# Design review: a nanobody against a Streptomyces peptidoglycan binding-like domain-containing protein

Target sequence: MTHHHKAATVLAAGLLAATAATGVAATTASAAEPTAPSVSASCSWRTNLGFYCGYDTRNVYSDYGDSGRQVKEIQALLRFRGIGIGPDGIDGRFGKDTRSAVKKFQRSWHLNDDGIVGPNTWTYLRTGV

Starting nanobody (VHH), numbered sequentially rather than by an antibody scheme: EVQLVESGGGLVQAGGFLRLSCELRGSVSSSDGVAWFRQAPGKEREFVAGMKWNTFYAEFVKGRFTISRDNAKSTVYLQMSSLKPEDTAIYFCARFEPPRRRNPGEPPVYWGRGTQVTVSS

Predicted structure:
């Protein structure tokens, strides 16, 4: 384990580590992430439905572990309002990030924040601003 | 009672600017969602811009319009720039409220009467 050249080889890394450890690299990586505020999405208003993001017109009861086009619609409706849905985006998988986003949406409308998309939550996803 | 009164519409040349105002009269919470919609002749009413805890816009806006709110004046604005003939429509202000004050299945929205915007080429 103890080799003389290992320390000499790392001295540039030590200097780099001091500069790289300044969080500049992490900040730079984060800066590349797209911003969500004021996002014009592919969601449009349809008579007798409300907002529609192109994935599903059905208001299917959805919960953690579900997948499909209805989950894509939920994710798109949340992102349309600037609510973060996690790094996987509109993937159609109702995971932790989607449930967290649903709970945030529910709290903003004083709905029961159970993380489940039932009739009341669908009503506000479709027609609430 | 809740009332929404739009103003500021009119005739404007293409490429021009216009600011619409919507006075929110009655009992209004700062946590209510507010929005602008529009309806051109022979078309369905369409969403333009919304605001609750952040702002969001229909894709056709493409940065040309800005929604804002002055809580001290209970007024919502739509600042419109780079106007096009396709923007010709009646513009409606809307207010959205929490579920406890509505019937099940009804949209949680109050509408203004609208203000006409006409963009000439």
């Amino acid at each position: 384990m103890t080799h003389h050249h290992k320390a000499a080889t790392v001295l540039a890394a030590g200097l780099l580590a001091a500069t790289a450890a300044t969080g500049v690299a992490a900040t730079t990586a984060s800066a590349a992430e797209p911003t969500a505020p004021s996002v014009s999405a592919s969601c449009s208003w349809r008579t007798n439905l409300g907002f529609y993001c192109g994935y599903d017109t059905r208001n299917v009861y959805s919960d953690y572990g579900d997948s499909g086009r209805q989950v894509k619609e939920i994710q798109a409706l949340l992102r349309f309002r600037g609510i973060g849905i996690g790094p996987d985006g509109i993937d159609g998988r109702f995971g932790k990030d989607t449930r967290s986003a649903v709970k945030k949406f529910q709290r903003s409308w004083h709905l029961n924040d159970d993380g489940i998309v039932g009739p009341n939550t669908w009503t506000y996803l479709r027609t609430g601003v | 009672e809740v009332q929404l009164v739009e103003s500021g519409g009119g005739l404007v040349q293409a490429g021009g600017f216009l600011r619409l105002s919507c006075e929110l009269r009655g009992s209004v919470s700062s946590s209510d969602g507010v929005a602008w919609f529009r309806q051109a002749p022979g078309k369905e009413r369409e969403f333009v811009a919304g605001m609750k805890w952040n702002t969001f816009y229909a894709e056709f806006v493409k940065g040309r319009f800005t929604i804002s709110r002055d809580n001290a004046k209970s007024t919502v604005y739509l600042q419109m720039s780079s106007l096009k003939p396709e923007d010709t429509a009646i513009y409606f202000c809307a207010r959205f409220e929490p579920p406890r004050r509505r019937n099940p299945g009804e949209p949680p929205v109050y509408w203004g009467r609208g203000t006409q915007v006409t963009v000439s080429s």

All structures and binding outcomes here come from computed models of the complex, not from measurement.

## 1. F56I

Flag on F56I: a predicted affinity gain, making this mutant the running best. In the binder's CDR2, F56 lies against target F80, R81 and V129. Isoleucine keeps the first two, while binder framework residue F47 takes up the contact with target V129. The smaller hydrophobic side chain may let its neighbours settle better on this patch.

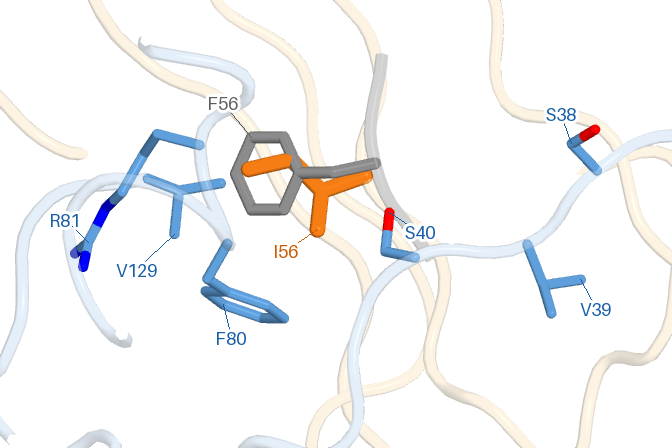
F56I near target F80, R81 and V129, with the old side chain gray, the new one orange and target residues blue. The close-ups each come from a single predicted structure, whose polar contacts are dashed; a bond that most other predictions lack is treated as absent in the text.

## 2. M51I/I56Q

The M51I/I56Q mutant is assessed next, and its predicted binding is far weaker than that of the running best. Binder position 51, in CDR2, only grazes target V129 with either residue. Q56 keeps target R81 but loses F80, and binder K52 and P98 release target S108 and H110, respectively. A polar amide is plausibly a poor partner for the F80 ring, though the two replacements are not separated.

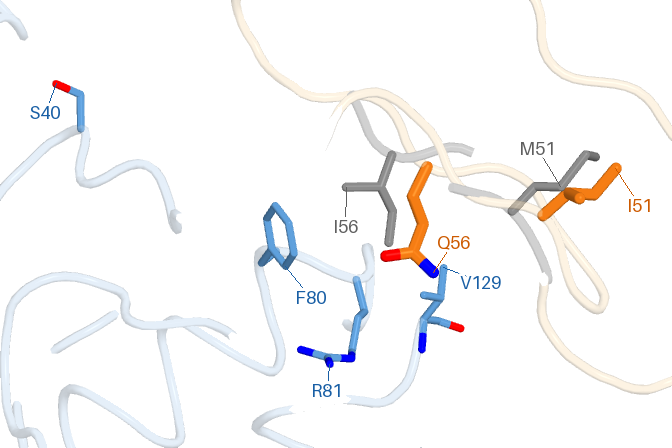
I56Q and M51I with target S40, F80, R81 and V129.

## 3. Y57H

The Y57H mutant is expected to bind about as well as the running best, and is not carried forward. Neither ring at this CDR2 position holds a lasting contact with the target, which probably explains the tolerance. Binder F96 adds a contact with target G128, to no evident benefit.

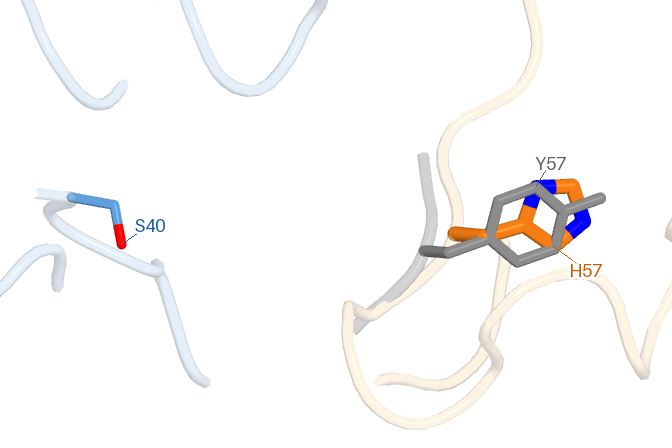
Y57H with target S40.

## 4. F96L/P98I

Flag on F96L/P98I: a large predicted affinity loss. In the binder's CDR3, F96 spans target W109, T127 and V129, whereas leucine reaches only W109. Binder I98 still meets target H110, but the pose moves, binder F47 leaves target V129, and binder K52 loses its hold on target S108. Both the broad aromatic face and the rigid proline may be missed.

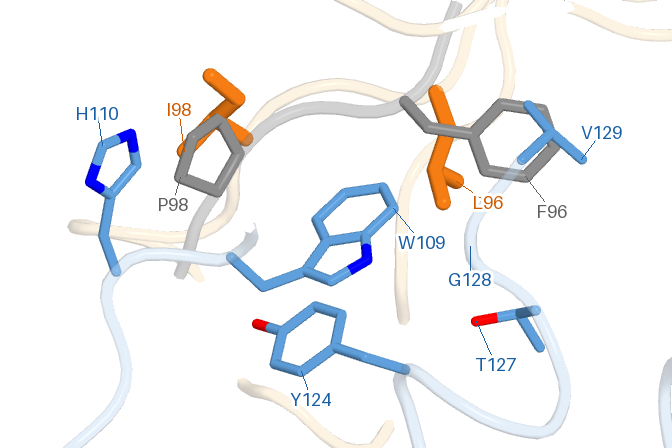
F96L and P98I among target W109, H110, Y124, T127, G128 and V129.

## 5. A58M/E97W

For A58M/E97W, computed binding is on par with that of the running best, so neither replacement is kept. In CDR2, M58 reaches target S44 and F80, where alanine has no stable contact. In CDR3, position 97 hydrogen-bonds to target Y124 through its backbone, which tryptophan does too. Further contacts appear, including a hydrogen bond from binder R102 to target Y124, but the extra contacts bring no net advantage.

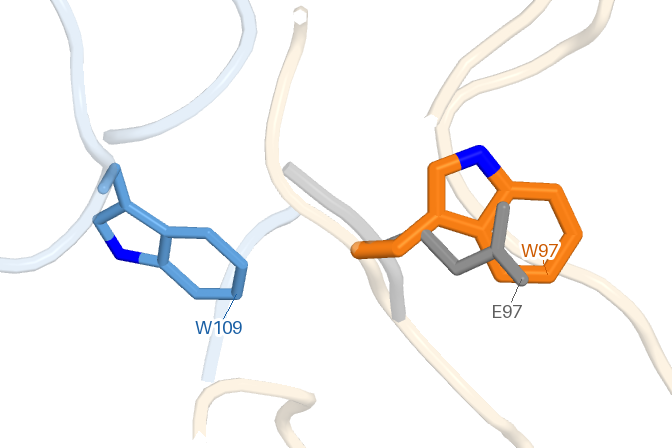
E97W beside target W109.

## 6. N54D/P108L

The N54D/P108L mutant is predicted to bind far less avidly than the running best. Binder N54, in CDR2, hydrogen-bonds to the backbone of target R81, and binder P108, in CDR3, rests on target Y124. Both contacts vanish as the pose changes, along with binder K52's bond to target S108. Aspartate lacks asparagine's side-chain hydrogen-bond donor, which may matter here, but the lost proline could be equally responsible.

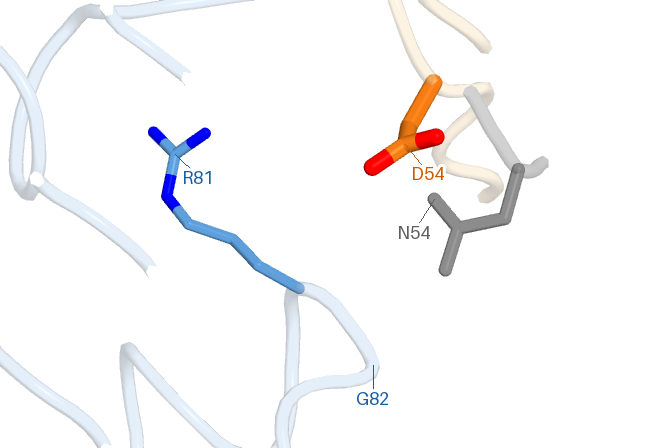
N54D with target R81 and G82.

## 7. P99S

Flag on P99S: a predicted no-op for affinity, so proline stays. Binder P99, in CDR3, sits against target L111 and Y124, while serine finds no steady partner. In the altered pose, binder F96 gains target Y124 and G128 and binder F37 gains target V129, perhaps in compensation. Binder K52 loses its hydrogen bond to target S108 here too, so that loss does not always signal a worse design.

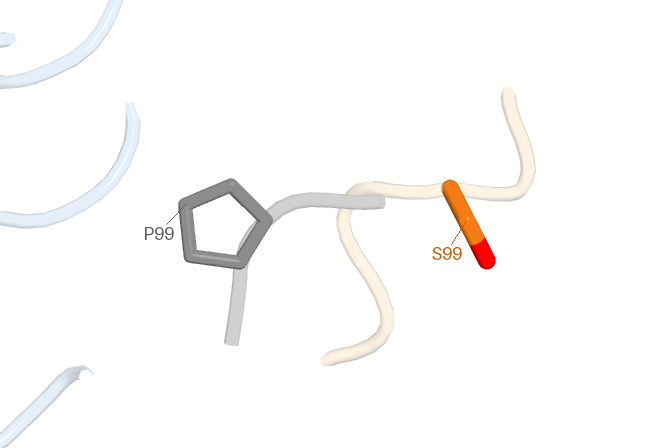
P99S, with the old binder laid onto the new pose and no target residue close enough to draw.

## 8. S31T/I56F

Under assessment is S31T/I56F, whose modelled binding is weaker than that of the running best. In CDR1, T31 gives up serine's faint contact with target H110. The restored F56 adds target V129 to F80 and R81. The result agrees with the first mutant's preference for isoleucine in this background, although S31T may contribute.

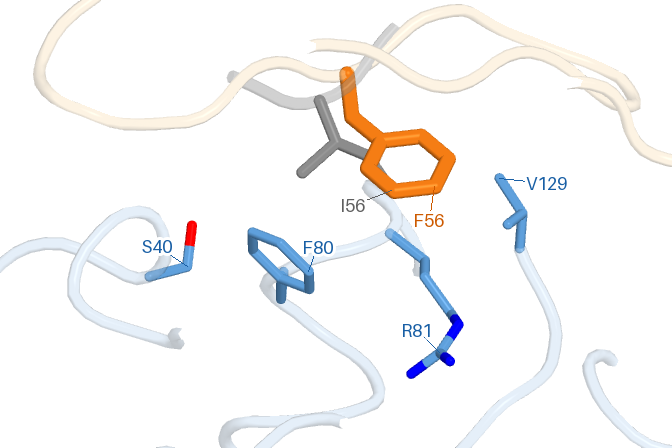
I56F with target S40, F80, R81 and V129.

## 9. M51I/P98G

The M51I/P98G mutant is expected to bind less avidly than the running best. Binder position 51 again only brushes target V129, while G98 loses proline's contact with target H110. The binder repositions: its A35 and F47 leave target V129, and its K52 no longer hydrogen-bonds to target S108. Glycine may loosen CDR3, but M51I, present in both this mutant and mutant 2, cannot be cleared.

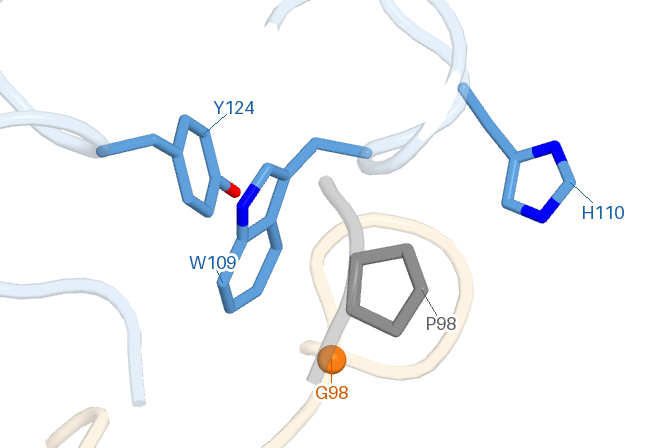
P98G with target W109, H110 and Y124.

## 10. I56M/G105P

Flag on I56M/G105P: a predicted affinity gain, and both replacements join the running best. Methionine keeps isoleucine's contacts with target F80 and R81. In CDR3, P105 skims target N120 and T123 as glycine does, and now Y124 too. The pose adjusts, bringing binder F47 onto target W45, binder F96 onto target G128 and binder P99 onto target W109, while binder K52 loses some packing. Proline may stiffen the loop usefully and methionine may adapt well to its patch, but neither effect is isolated.

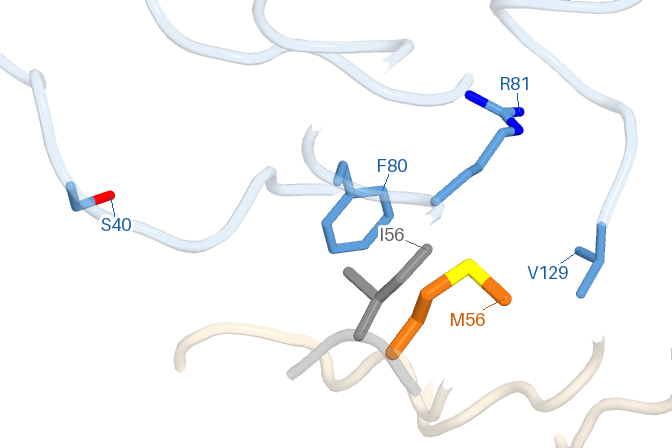
I56M with target S40, F80, R81 and V129.

## 11. F96H

For F96H, predicted binding is far weaker than that of the running best. Histidine touches the same target residues as phenylalanine: W109, G128 and V129. Nearby, however, the backbone hydrogen bonds from binder P99 to target H110 and from binder P104 to target Y124 disappear. This single replacement suggests that a ring alone is not enough, and that a smaller, polar one suits this largely hydrophobic site poorly.

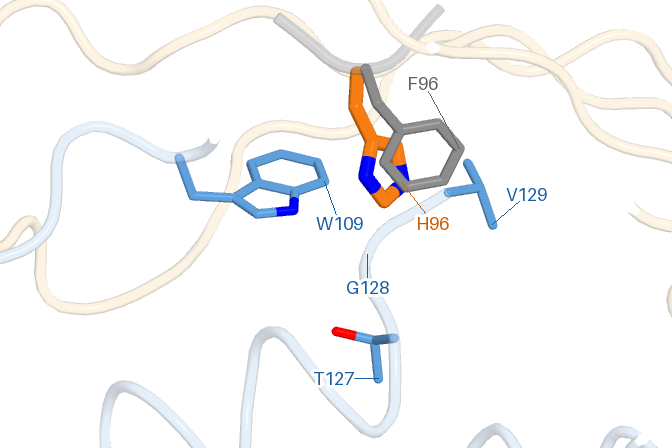
F96H with target W109, T127, G128 and V129.

## 12. P104G

The P104G mutant is predicted to bind much less avidly than the running best. Binder P104, in CDR3, makes a backbone hydrogen bond to target Y124, and glycine holds no stable contact. The pose moves, and binder A35, E44 and F47 lose their packing against target V129, T47 and W45, respectively. Glycine could in principle make the same bond, so proline's role is probably to hold the backbone in position.

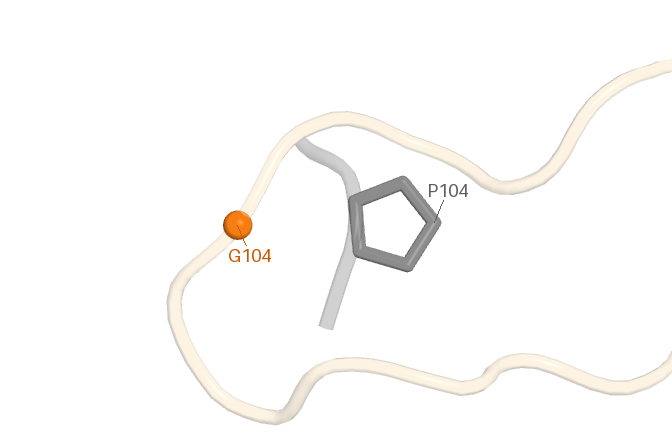
P104G, with the old binder overlaid on the new pose and no target residue near enough to show.

## 13. V34P/E59W

Flag on V34P/E59W: a large computed affinity loss. Before and after, CDR1 position 34 only grazes target V129 and CDR2 position 59 only grazes target S42. Binder P98 loses target H110 while binder K52 gains packing, so the contacts explain little. Proline might distort the strand at the end of CDR1, or the bulky tryptophan might be hard to accommodate.

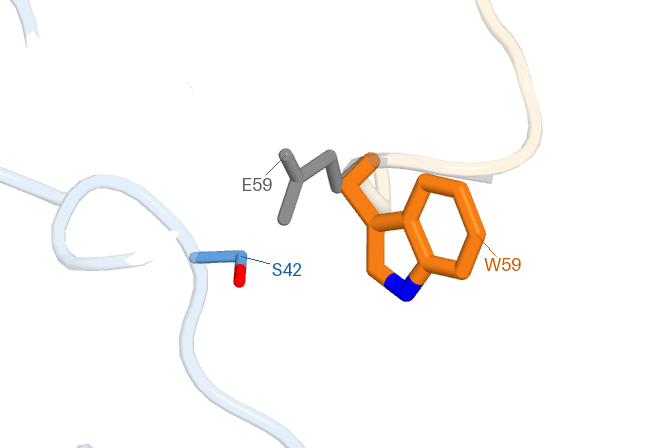
E59W near target S42, with the old binder laid onto the new pose.

## 14. W53L/N103S

Assessed here is W53L/N103S, whose predicted binding is stronger than that of the running best, which it replaces. In CDR2, W53 lies against target I83 and S108, and leucine keeps only I83. In CDR3, S103 trades asparagine's packing against target L111 for light contacts with target H110, L111, N120 and Y124. Binder K52 regains packing with target S108 and W109, possibly because its smaller neighbour leaves room, though either replacement could contribute.

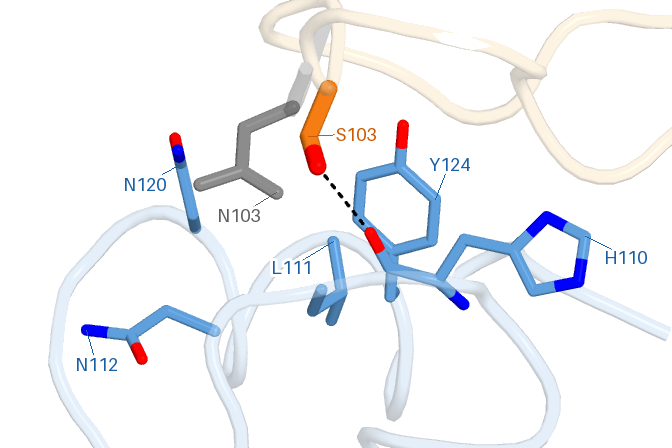
N103S among target H110, L111, N112, N120 and Y124.

## 15. G33H/Y57D

The G33H/Y57D mutant is expected to bind far less avidly than the running best. In CDR1, glycine merely brushes target V129, whereas H33 hydrogen-bonds to its backbone and meets target W109. Binder D57 loses tyrosine's light contacts with target S42, C43 and F80. The pose changes, costing binder E44 its packing against target T47 and binder F47 its contacts with target W45 and V129. Added bulk at 33 may displace the framework, though the new charge at 57 is also suspect.

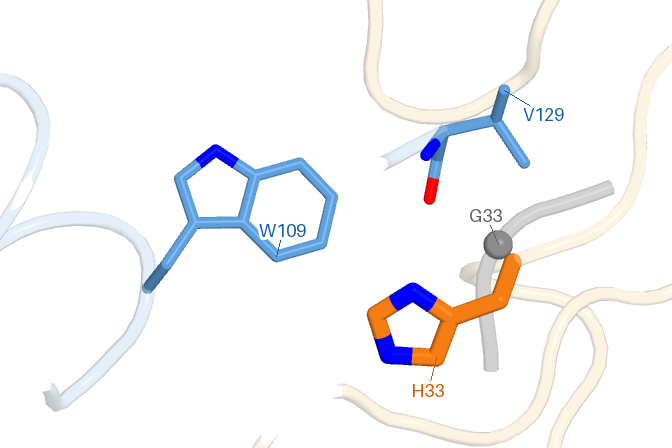
G33H with target W109 and V129, the old binder laid onto the new pose.

## 16. A35E/F96Y

Flag on A35E/F96Y: a large predicted affinity loss. In the running best, CDR1 residue A35 touches target V129, and binder F96 covers target W109, G128 and V129. The mutant yields no reliable pose, so its contacts cannot be read. Placing a carboxylate and a hydroxyl on one nonpolar patch is plausibly costly, but the blame cannot be divided.

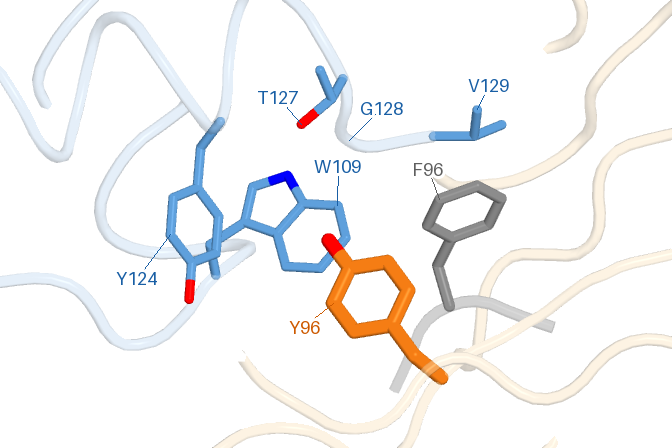
F96Y with target W109, Y124, T127, G128 and V129, the mutant laid onto the earlier design's pose.

## 17. V34F/M56F

For V34F/M56F, modelled binding is stronger than that of the running best, and both replacements are kept. Binder F34 only grazes target V129, as valine does, and F56 meets target F80, R81 and V129, as methionine does. As the pose moves, binder L53 gains target K104, while binder A35 and F47 lose contacts. These changes do not readily explain the gain. Phenylalanine at 56 fares worse than isoleucine earlier, so either its value depends on its surroundings or V34F supplies the benefit.

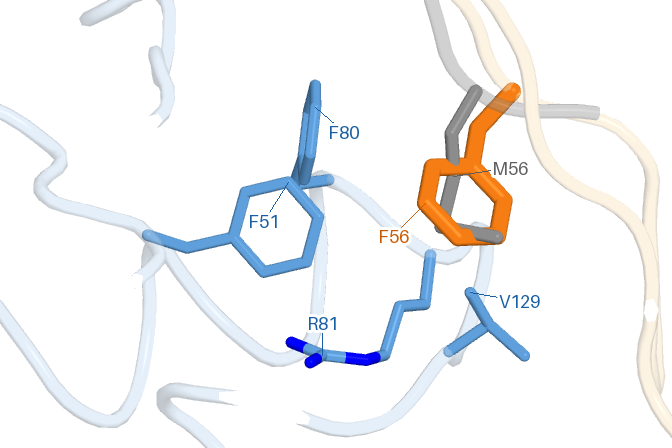
M56F with target F51, F80, R81 and V129.

## 18. L53W

The L53W mutant is predicted to bind less avidly than the running best. Leucine contacts target I83, K104 and S108, and tryptophan loses K104. Binder A35 recovers target V129, but binder K52 loses its packing against target S108, W109 and V129. This reversal isolates position 53 and supports the inference that the large indole hinders its neighbour.

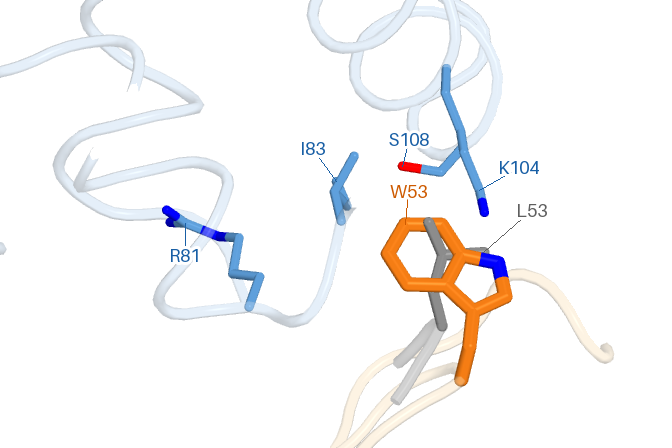
L53W with target R81, I83, K104 and S108.

## The best design

The overall best is mutant 17, which differs from the start by V34F/W53L/N103S/G105P, with position 56 back at phenylalanine. It is predicted to bind far better than the starting nanobody, and its interface is modelled with confidence.

Final sequence: EVQLVESGGGLVQAGGFLRLSCELRGSVSSSDGFAWFRQAPGKEREFVAGMKLNTFYAEFVKGRFTISRDNAKSTVYLQMSSLKPEDTAIYFCARFEPPRRRSPPEPPVYWGRGTQVTVSS

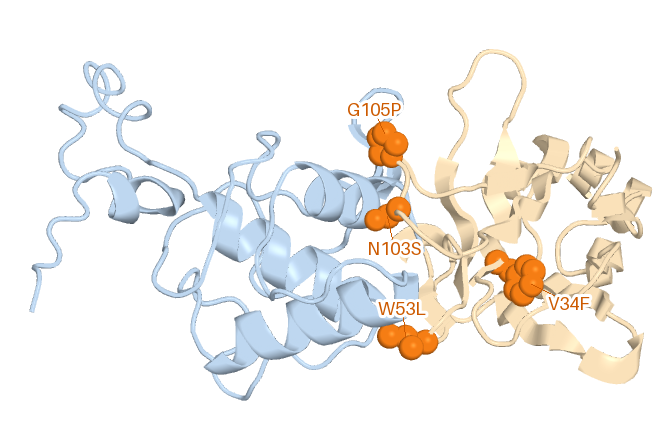
The whole final complex, with the target pale blue, the binder pale orange and side chains that differ from the start as orange spheres.

## What this target wants from a binder

The predictions favor a nonpolar, conformationally restrained CDR3 over target W109, H110, Y124 and T127 to V129. The clearest preferences are phenylalanine at binder 96, covering target W109, G128 and V129, and proline at binder 104, whose backbone bonds to target Y124. Binder P98, P99 and P107 surround target W109, although serine is tolerated at 99 in an earlier background. Binder E106 adds another backbone bond to target Y124.

In CDR2, they favor leucine over tryptophan at 53, against target I83, and a hydrophobic residue at 56, against target F80 and R81. Isoleucine, methionine and phenylalanine each serve there in a running best. Hydrogen-bond donors complete this side, with binder K52 reaching the backbone of target S108 and binder N54 that of target R81 and G82, while binder E59 bonds to target S42. The framework also takes part, though no mutant tests it: binder F37 meets target W45, binder F47 meets target F51 and F80, and binder E44 bonds to target T47.

The predictions argue directly against histidine at binder 96, glycine at 104 and tryptophan at 53. With less certainty, because the replacements come in pairs, they also disfavor acidic residues at 35, 54 and 57, glutamine at 56, bulk at 33, proline at 34 and removing the prolines at 98 or 108. New contacts alone are a poor guide, since they can accompany unchanged or much weaker predicted binding.